# Substitutions in a nanobody designed against a bacterial lipoyl-binding domain-containing protein

Target sequence: MHSTVSRVAVEVGDSVKAGDVVIVLEAMKMEYTVTSPYAGVVTGLPAAEGSTVEGGAILAVIEEKDEQ

Starting nanobody (VHH) sequence: QVQLVESGGGLVQPGGSLRLSCAASGSNFRINSNGWYRQAPGKQRELVAHIFSGGSTEYADSVKGRFTISRDNAKNTVYLQMNSLKPEDTAVYYCNEVWRIGNYVILTVNGPPYSWGQGTQVTVSS

Structure prediction before any mutation:
């Protein structure tokens, strides 16, 4: 399945919380969000806006933050 | 392959307590972490609490001070102690496991690398 990265909502170094949108994808006339599972710091963002990605493609890397 | 089985749900009065259990079967997961999520009717599934094998925890603001997530590594079991329950806590509660490399999670087109349990119903009603 092919998806288009319609938006990258974060930058490397950003802090995120559980549920924060990281990437928005568009496929088959639908948008869906890829969100962080927990609080962390974005350490990798191989996905680029406007690019087409295949199933299993790595979009982002989140490092867990021991956060209050 | 990880299999997750929740138990401990039920009907409870407001102000009451429940303890949910999530038994994980499979190999000991060196890097995996665990979470509890809930989904109320008409709402999206939301994180309630998360715990790493090293003990780091995170809670949704709506449950801080009332819920406690913990692990028993000897039993491969994750718990959610829920105190001071409110009608708004009514939902199906799911446990999950997140595959990790160290403290990192890799997000793909399919989202985080989750494994999910079947869910257990919690109903808080007078």
């Amino acid at each position: 399945m092919h998806s288009t990265v319609s938006r990258v909502a974060v930058e490397v170094g950003d802090s995120v919380k559980a549920g924060d949108v990281v990437i928005v994808l568009e496929a088959m006339k639908m948008e869906y969000t890829v969100t962080s599972p927990y609080a962390g710091v974005v350490t990798g963002l191989p996905a680029a806006e406007g690019s087409t990605v295949e199933g299993g493609a790595i979009l982002a890397v989140i490092e867990e933050k021991d956060e209050q | 392959q990880v299999q997750l089985v929740e138990s401990g749900g039920g009907l409870v009065q407001p102000g009451g307590s429940l303890r949910l259990s999530c038994a994980a079967s499979g190999s000991n997961f060196r890097i995996n972490s665990n979470g509890w999520y809930r989904q109320a009717p008409g709402k999206q599934r939301e994180l309630v609490a998360h715990i790493f094998s090293g003990g780091s925890t995170e809670y949704a603001d709506s449950v801080k001070g009332r819920f406690t997530i913990s692990r028993d590594n000897a039993k491969n079991t994750v718990y959610l102690q829920m105190n001071s329950l409110k009608p708004e806590d009514t939902a199906v509660y799911y446990c999950n496991e997140v595959w990790r490399i160290g403290n990192y999670v890799i997000l793909t087109v399919n989202g985080p690398p989750y494994s999910w349990g079947q869910g257990t119903q919690v109903t808080v009603s007078s």

The site includes target strand residues 59–64, the preceding loop at 55–58, and the loop carrying Pro37 and Tyr38. The nanobody's CDR3 runs along the strand, pairing backbone to backbone, while CDR2 meets the target's Tyr38, Ala39 and Glu64. Numbering is sequential along each chain and follows no antibody scheme.

All structures and binding effects described here are computed, and none is measured. Each variant is compared with the template, the best design up to that point. Substituted positions always belong to the nanobody.

## Valine in place of Phe52

Phe52, in CDR2, rests against the target's Tyr38 and Glu64. With valine, predicted binding is essentially unchanged, and the template stays. Valine reaches only Tyr38, while the backbone of nanobody Val105 gains a hydrogen bond to that tyrosine, which may offset the lost contact.

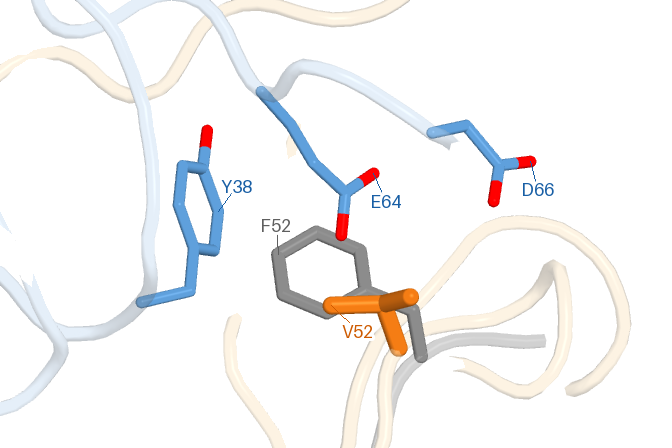
Valine (orange) in place of Phe52 (gray), with target Tyr38, Glu64 and Asp66 (blue) and the old binder overlaid on the new pose. These views use one predicted model apiece and draw its polar contacts as dashes; a bond that most other predictions lack is treated as absent in the text.

## Leucine in place of Tyr114

Tyr114, in CDR3, lies against the target's Pro37. The predicted effect of leucine is negative, and no reliable pose emerges. Aromatic rings stack well on proline, an interaction that branched leucine probably cannot reproduce.

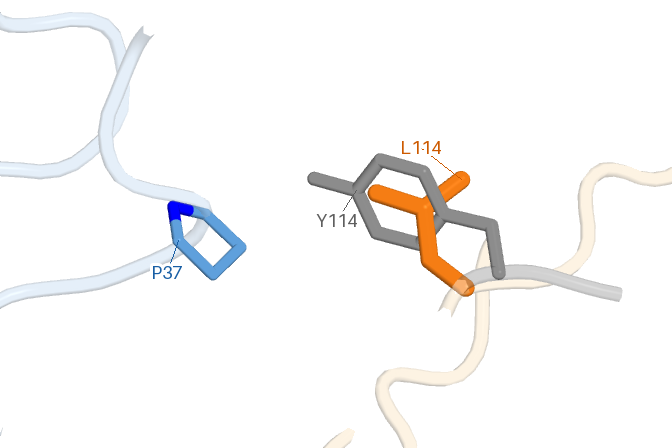
Leucine in place of Tyr114, with target Pro37.

## Tyrosine in place of Gly111

Gly111 of CDR3 only grazes the target's Val34. Tyrosine has a negative predicted effect, leaving the binding mode uncertain. The loop may need glycine's flexibility, or may lack room for a ring.

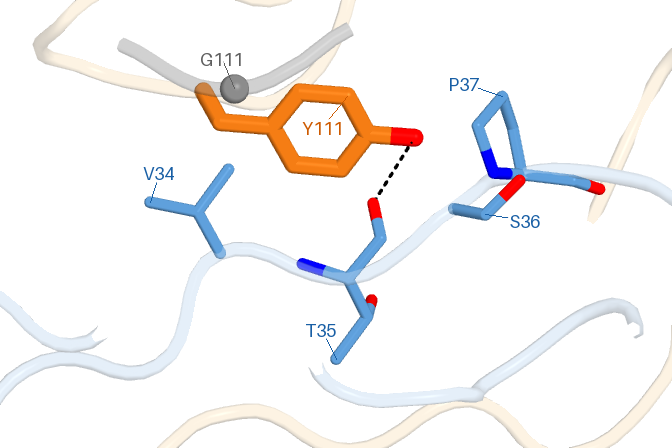
Tyrosine in place of Gly111, with target residues Val34 to Pro37.

## Leucine in place of Asn103

Asn103 of CDR3 forms a main-chain hydrogen bond with the target's Glu64. For leucine the prediction is negative, without a dependable model of the complex. Leucine could make the same backbone bond, so the cost may come from setting a nonpolar group beside the target's acidic Glu63 and Glu64.

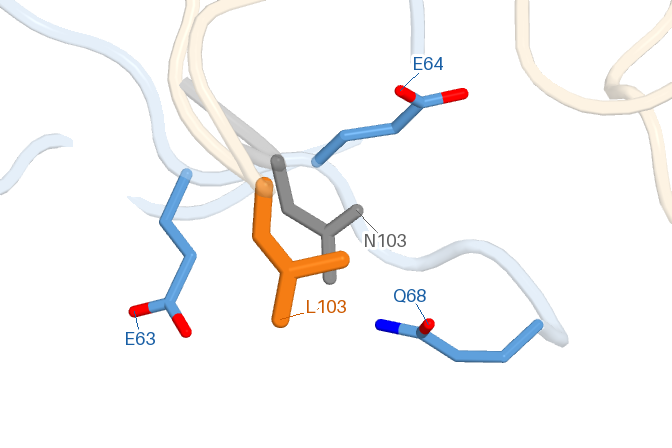
Leucine in place of Asn103, with target Glu63, Glu64 and Gln68.

## Valine in place of Thr108

Thr108 of CDR3 sits against the target's Gly56 and Ala57. The predicted effect is negative, and the variant cannot be placed with confidence. Valine has nearly threonine's shape, which suggests that the hydroxyl matters, although the template shows no hydrogen bond from it to the target.

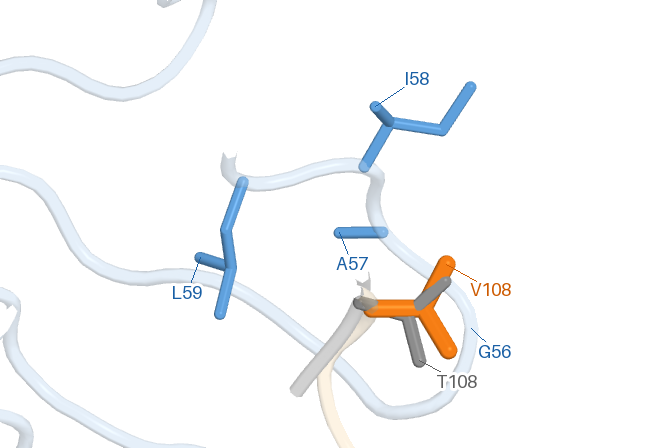
Valine in place of Thr108, with target residues Gly56 to Leu59.

## Proline in place of Val109

Val109 of CDR3 touches the target's Leu25, Val53, Gly55 and Leu59, and hydrogen-bonds backbone to backbone with Ala57. Proline gives a negative predicted effect and an unresolved pose. It lacks an amide hydrogen and restricts the main chain, either of which could disrupt the pairing with Ala57.

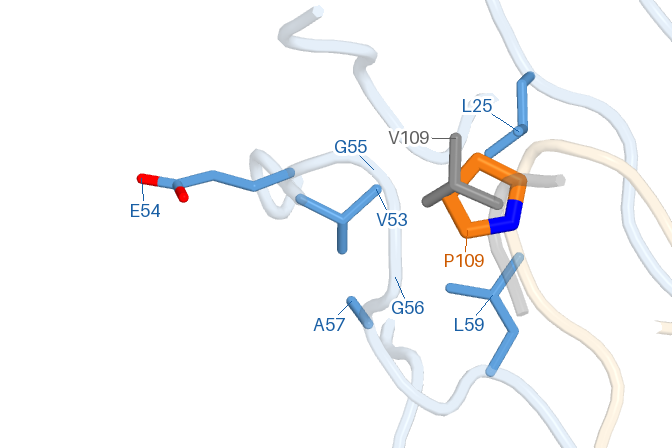
Proline in place of Val109, with target Leu25, Val53 to Ala57, and Leu59.

## Aspartate in place of Glu58

Glu58, in CDR2, contacts the target's Ala39 and hydrogen-bonds to its backbone. The predicted effect of aspartate is positive, and this variant becomes the template. The shorter side chain loses the hydrogen bond and only brushes Ala39, so the contacts do not explain the gain.

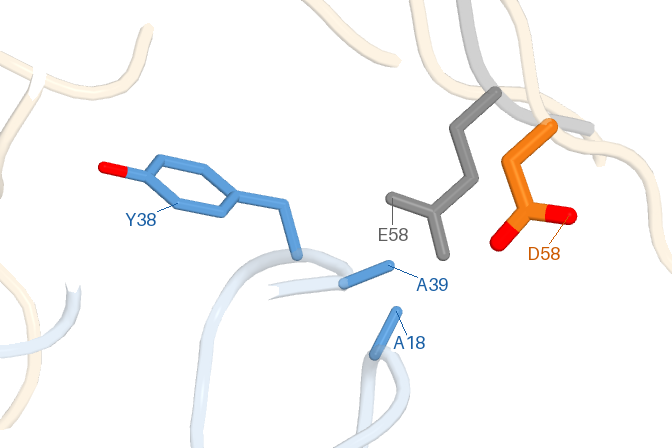
Aspartate in place of Glu58, with target Ala18, Tyr38 and Ala39.

## Lysine in place of Tyr104

Tyr104 of CDR3 lies across the target's Val61 and Glu63. Lysine has a positive predicted effect and is carried forward alongside Asp58. It touches the same two residues. Its methylene groups can cover the valine while its charge plausibly complements the glutamate, though no salt bridge is modelled.

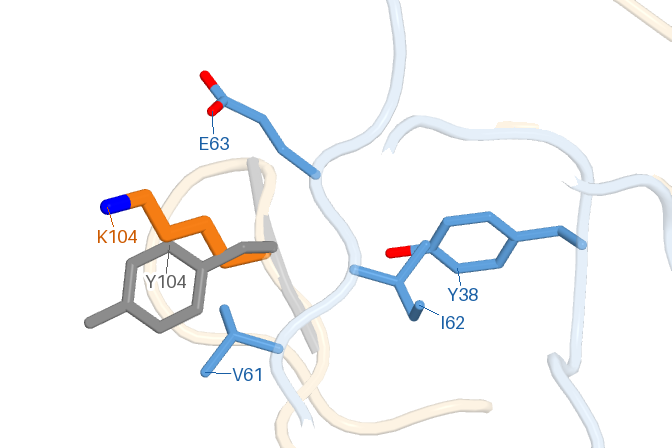
Lysine in place of Tyr104, with target Tyr38, Val61, Ile62 and Glu63.

## Alanine in place of Val109

In this template, Val109 contacts the target's Leu25, Val53, Gly55, Ala57 and Leu59. The predicted effect of alanine is neutral, so valine is retained. Alanine gives up the packing but keeps the backbone bond to Ala57, suggesting that the main chain matters more here than side-chain bulk.

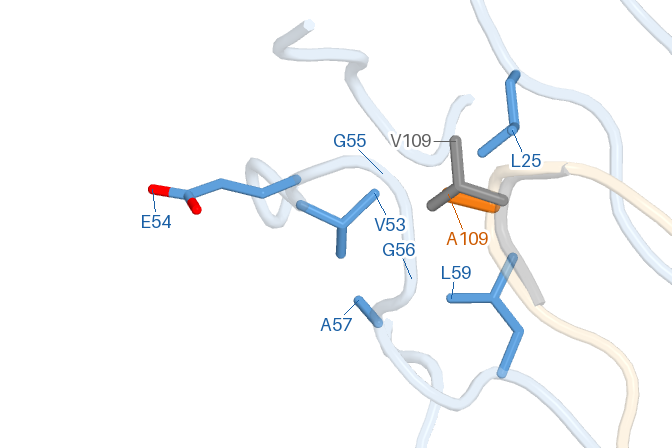
Alanine in place of Val109, with target Leu25, Val53 to Ala57, and Leu59.

## Arginine in place of Pro112

Pro112 of CDR3 leans on the target's Pro37. Arginine produces a large negative predicted effect, with no trustworthy pose. A flexible, charged residue probably sacrifices both a compact nonpolar contact and the constraint that proline places on the loop.

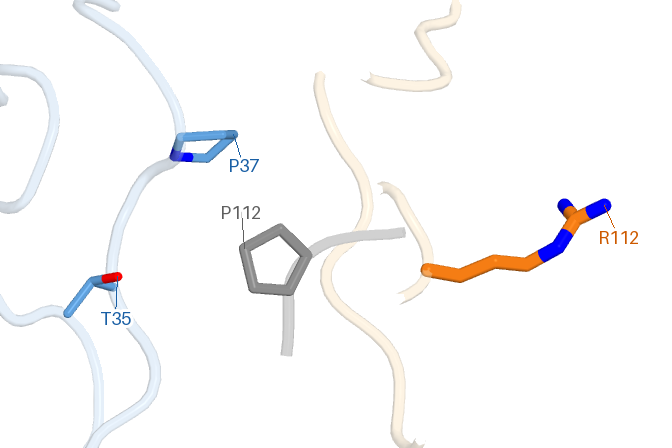
Arginine in place of Pro112, overlaid on the template's pose, with target Thr35 and Pro37.

## Proline in place of Thr108

Thr108 still adjoins the target's Gly56 and Ala57. With proline the predicted effect is strongly negative, and the docking is indeterminate. Like valine, proline lacks the hydroxyl. It may also distort the backbone between nanobody residues 107 and 109, both of which pair with the target.

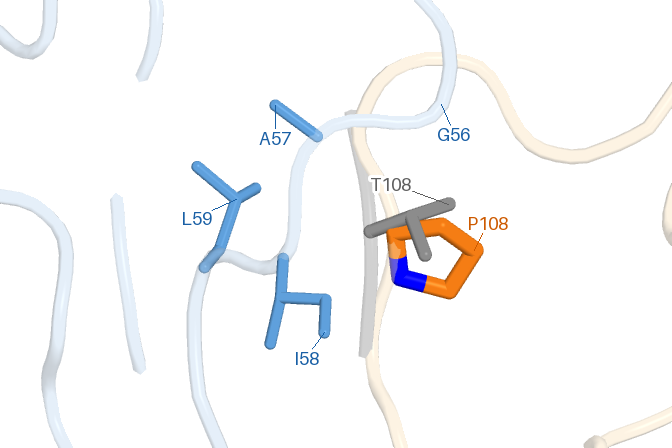
Proline in place of Thr108, with target residues Gly56 to Leu59.

## Alanine in place of Val105

Val105 of CDR3 contacts the target's Pro37, Tyr38 and Ile62, and shares a backbone hydrogen bond with Ile62. The prediction for alanine is positive, and Ala105 joins the template. It keeps the Ile62 bond and the Tyr38 contact, and its backbone gains a hydrogen bond to Tyr38. Nanobody Leu107 now reaches Pro37. The smaller side chain seems to let CDR3 settle more closely.

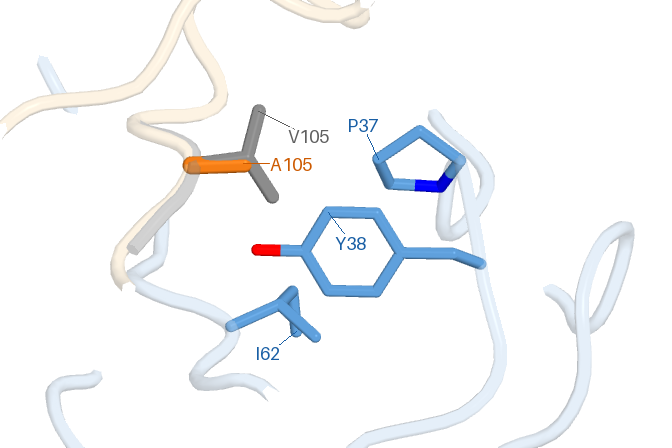
Alanine in place of Val105, with target Pro37, Tyr38 and Ile62.

## Methionine in place of Leu107

Leu107 of CDR3 nestles among the target's Val22, Val34, Pro37, Ala60 and Ile62, with backbone bonds to Leu59 and Ala60. Methionine has a markedly negative predicted effect, and no convincing complex forms in the model. Since methionine is also nonpolar, this pocket apparently selects for leucine's branched shape as well.

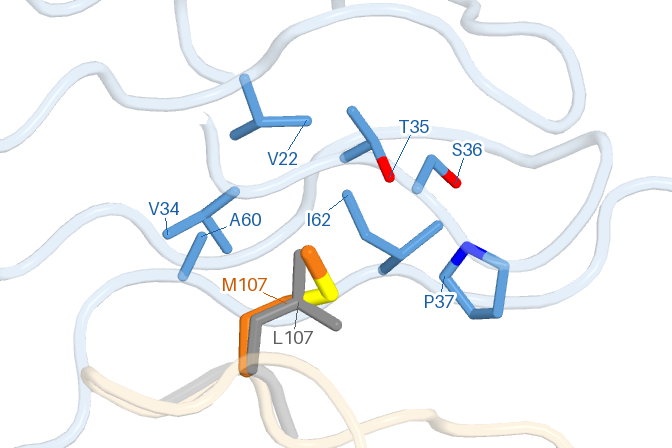
Methionine in place of Leu107, with target Val22, Val34 to Pro37, Ala60 and Ile62.

## Alanine in place of Val109, with Ala105 present

Val109 again touches the target's Leu25, Val53, Gly55, Ala57 and Leu59, with its backbone bonded to Ala57. This time the predicted effect of alanine is positive, and the substitution is kept. Ala109 retains the Ala57 bond and adds a backbone bond to Gly55, while neighbouring nanobody Asn110 gains contact and hydrogen bonds with Gly55. Less bulk probably lets the two backbones approach. The earlier, neutral test differs only in having Val105, so the benefit appears to depend on Ala105.

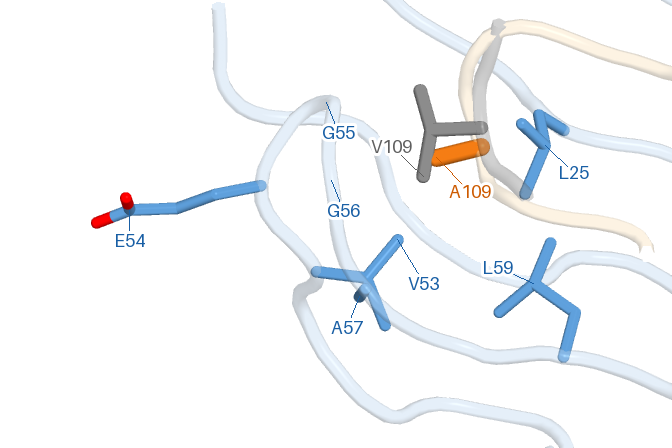
Alanine in place of Val109, with target Leu25, Val53 to Ala57, and Leu59.

## Tyrosine in place of Ser33

Ser33, in CDR1, makes marginal contact with the target's Tyr38. The predicted effect of tyrosine is sharply negative, and the pose is unreliable. Several nanobody residues already surround Tyr38, so another ring may crowd them.

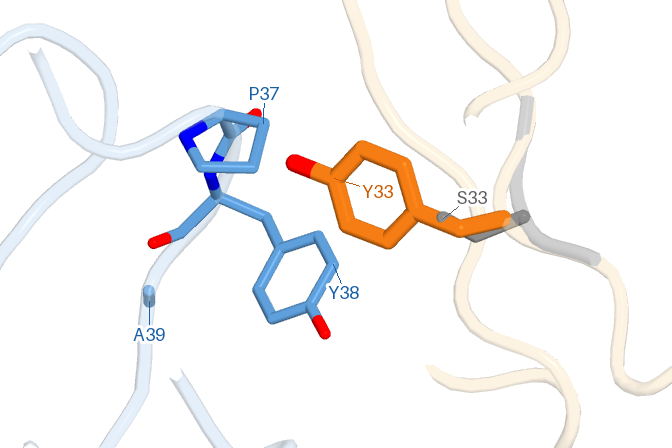
Tyrosine in place of Ser33, overlaid on the template's pose, with target Pro37, Tyr38 and Ala39.

## Glutamate in place of Leu107

Leu107 occupies the pocket lined by the target's Val22, Val34, Pro37, Ala60 and Ile62. For glutamate the prediction is strongly negative, with no credible placement. Like methionine, it lacks leucine's shape, and it would also bury a charge among nonpolar groups.

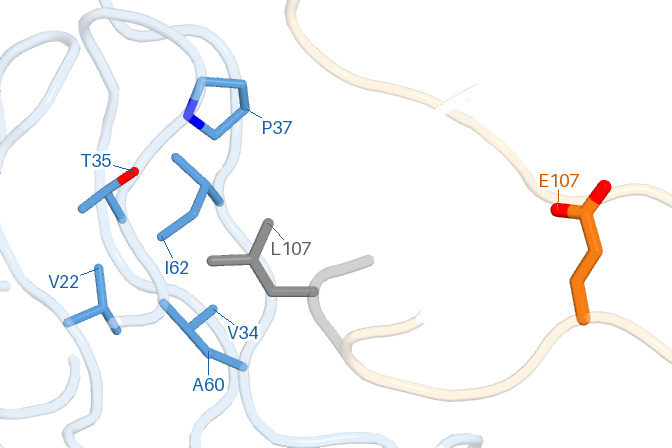
Glutamate in place of Leu107, overlaid on the template's pose, with target Val22, Val34, Thr35, Pro37, Ala60 and Ile62.

## Tyrosine in place of Ala105

Ala105 touches the target's Tyr38, and its backbone bonds to both Tyr38 and Ile62. A large negative predicted effect follows from tyrosine, and the binding geometry is left undefined. Alanine outperforms valine and tyrosine alike, consistent with a tight space where bulk holds the backbones apart.

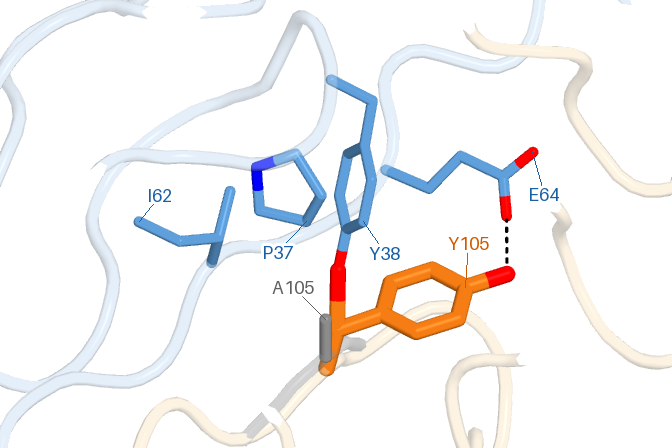
Tyrosine in place of Ala105, with target Pro37, Tyr38, Ile62 and Glu64.

## Methionine in place of Lys104

Lys104 spans the target's Val61 and Glu63. Methionine's predicted effect is strongly negative, and no pose is well supported. Methionine is similarly long and flexible but uncharged. Together with lysine's advantage over tyrosine, this points to a role for positive charge near Glu63.

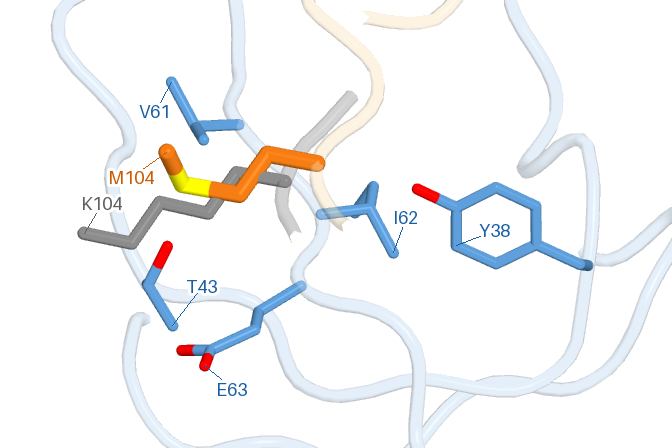
Methionine in place of Lys104, with target Tyr38, Thr43, Val61, Ile62 and Glu63.

## Glutamate in place of Ser56

Ser56, in CDR2, lightly touches the target's Asp66. With glutamate the predicted effect is negative and large, and the arrangement of the complex is uncertain. Repulsion from the target's Asp66 and Glu67 is a likely cause.

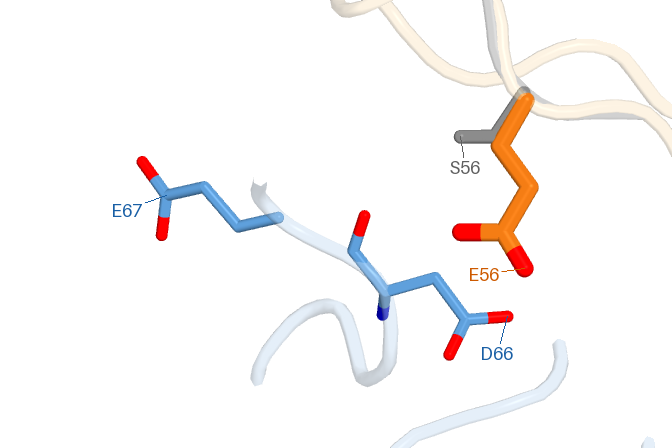
Glutamate in place of Ser56, overlaid on the template's pose, with target Asp66 and Glu67.

## Final design

The best design has the sequence: QVQLVESGGGLVQPGGSLRLSCAASGSNFRINSNGWYRQAPGKQRELVAHIFSGGSTDYADSVKGRFTISRDNAKNTVYLQMNSLKPEDTAVYYCNEVWRIGNKAILTANGPPYSWGQGTQVTVSS

It carries Asp58, Lys104, Ala105 and Ala109. Its predicted binding is far better than that of the starting nanobody, although the modelled interface is only moderately confident.

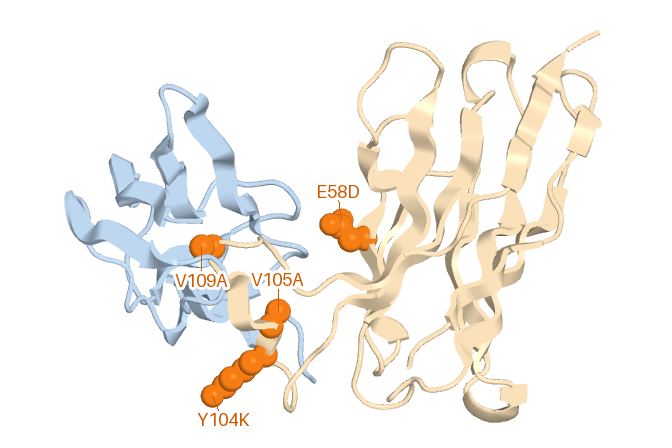
The final complex, with the target pale blue, the nanobody pale orange and the substituted side chains as orange spheres.

## What the predictions favor at this site

The predictions favor a CDR3 whose residues 103–110 pair with the target backbone from Glu64 back to Gly55. Leucine at nanobody position 107 anchors this stretch in the nonpolar pocket. Alanine suits position 105 and, once that is in place, position 109, apparently by allowing closer hydrogen bonding. Threonine is preferred at 108.

The target's Pro37 and Tyr38 form a second focus. Nanobody Pro112 and Tyr114 cover the proline, while His50, Phe52, Val98 and Arg100 surround the tyrosine. Position 52 tolerates valine, and position 58 favors aspartate over glutamate for unclear reasons. The target's acidic Glu63 and Glu64 suit polar or basic partners: Asn103, Lys104 and Arg100, the last of which forms a modelled salt bridge with Glu64.

On the nanobody, the predictions argue against proline at 108 or 109, bulky rings at 33, 105 or 111, nonpolar replacements at 103 or 104, and negative charge at 56. They also disfavor both replacements tried for Leu107, and those tried for Pro112 and Tyr114.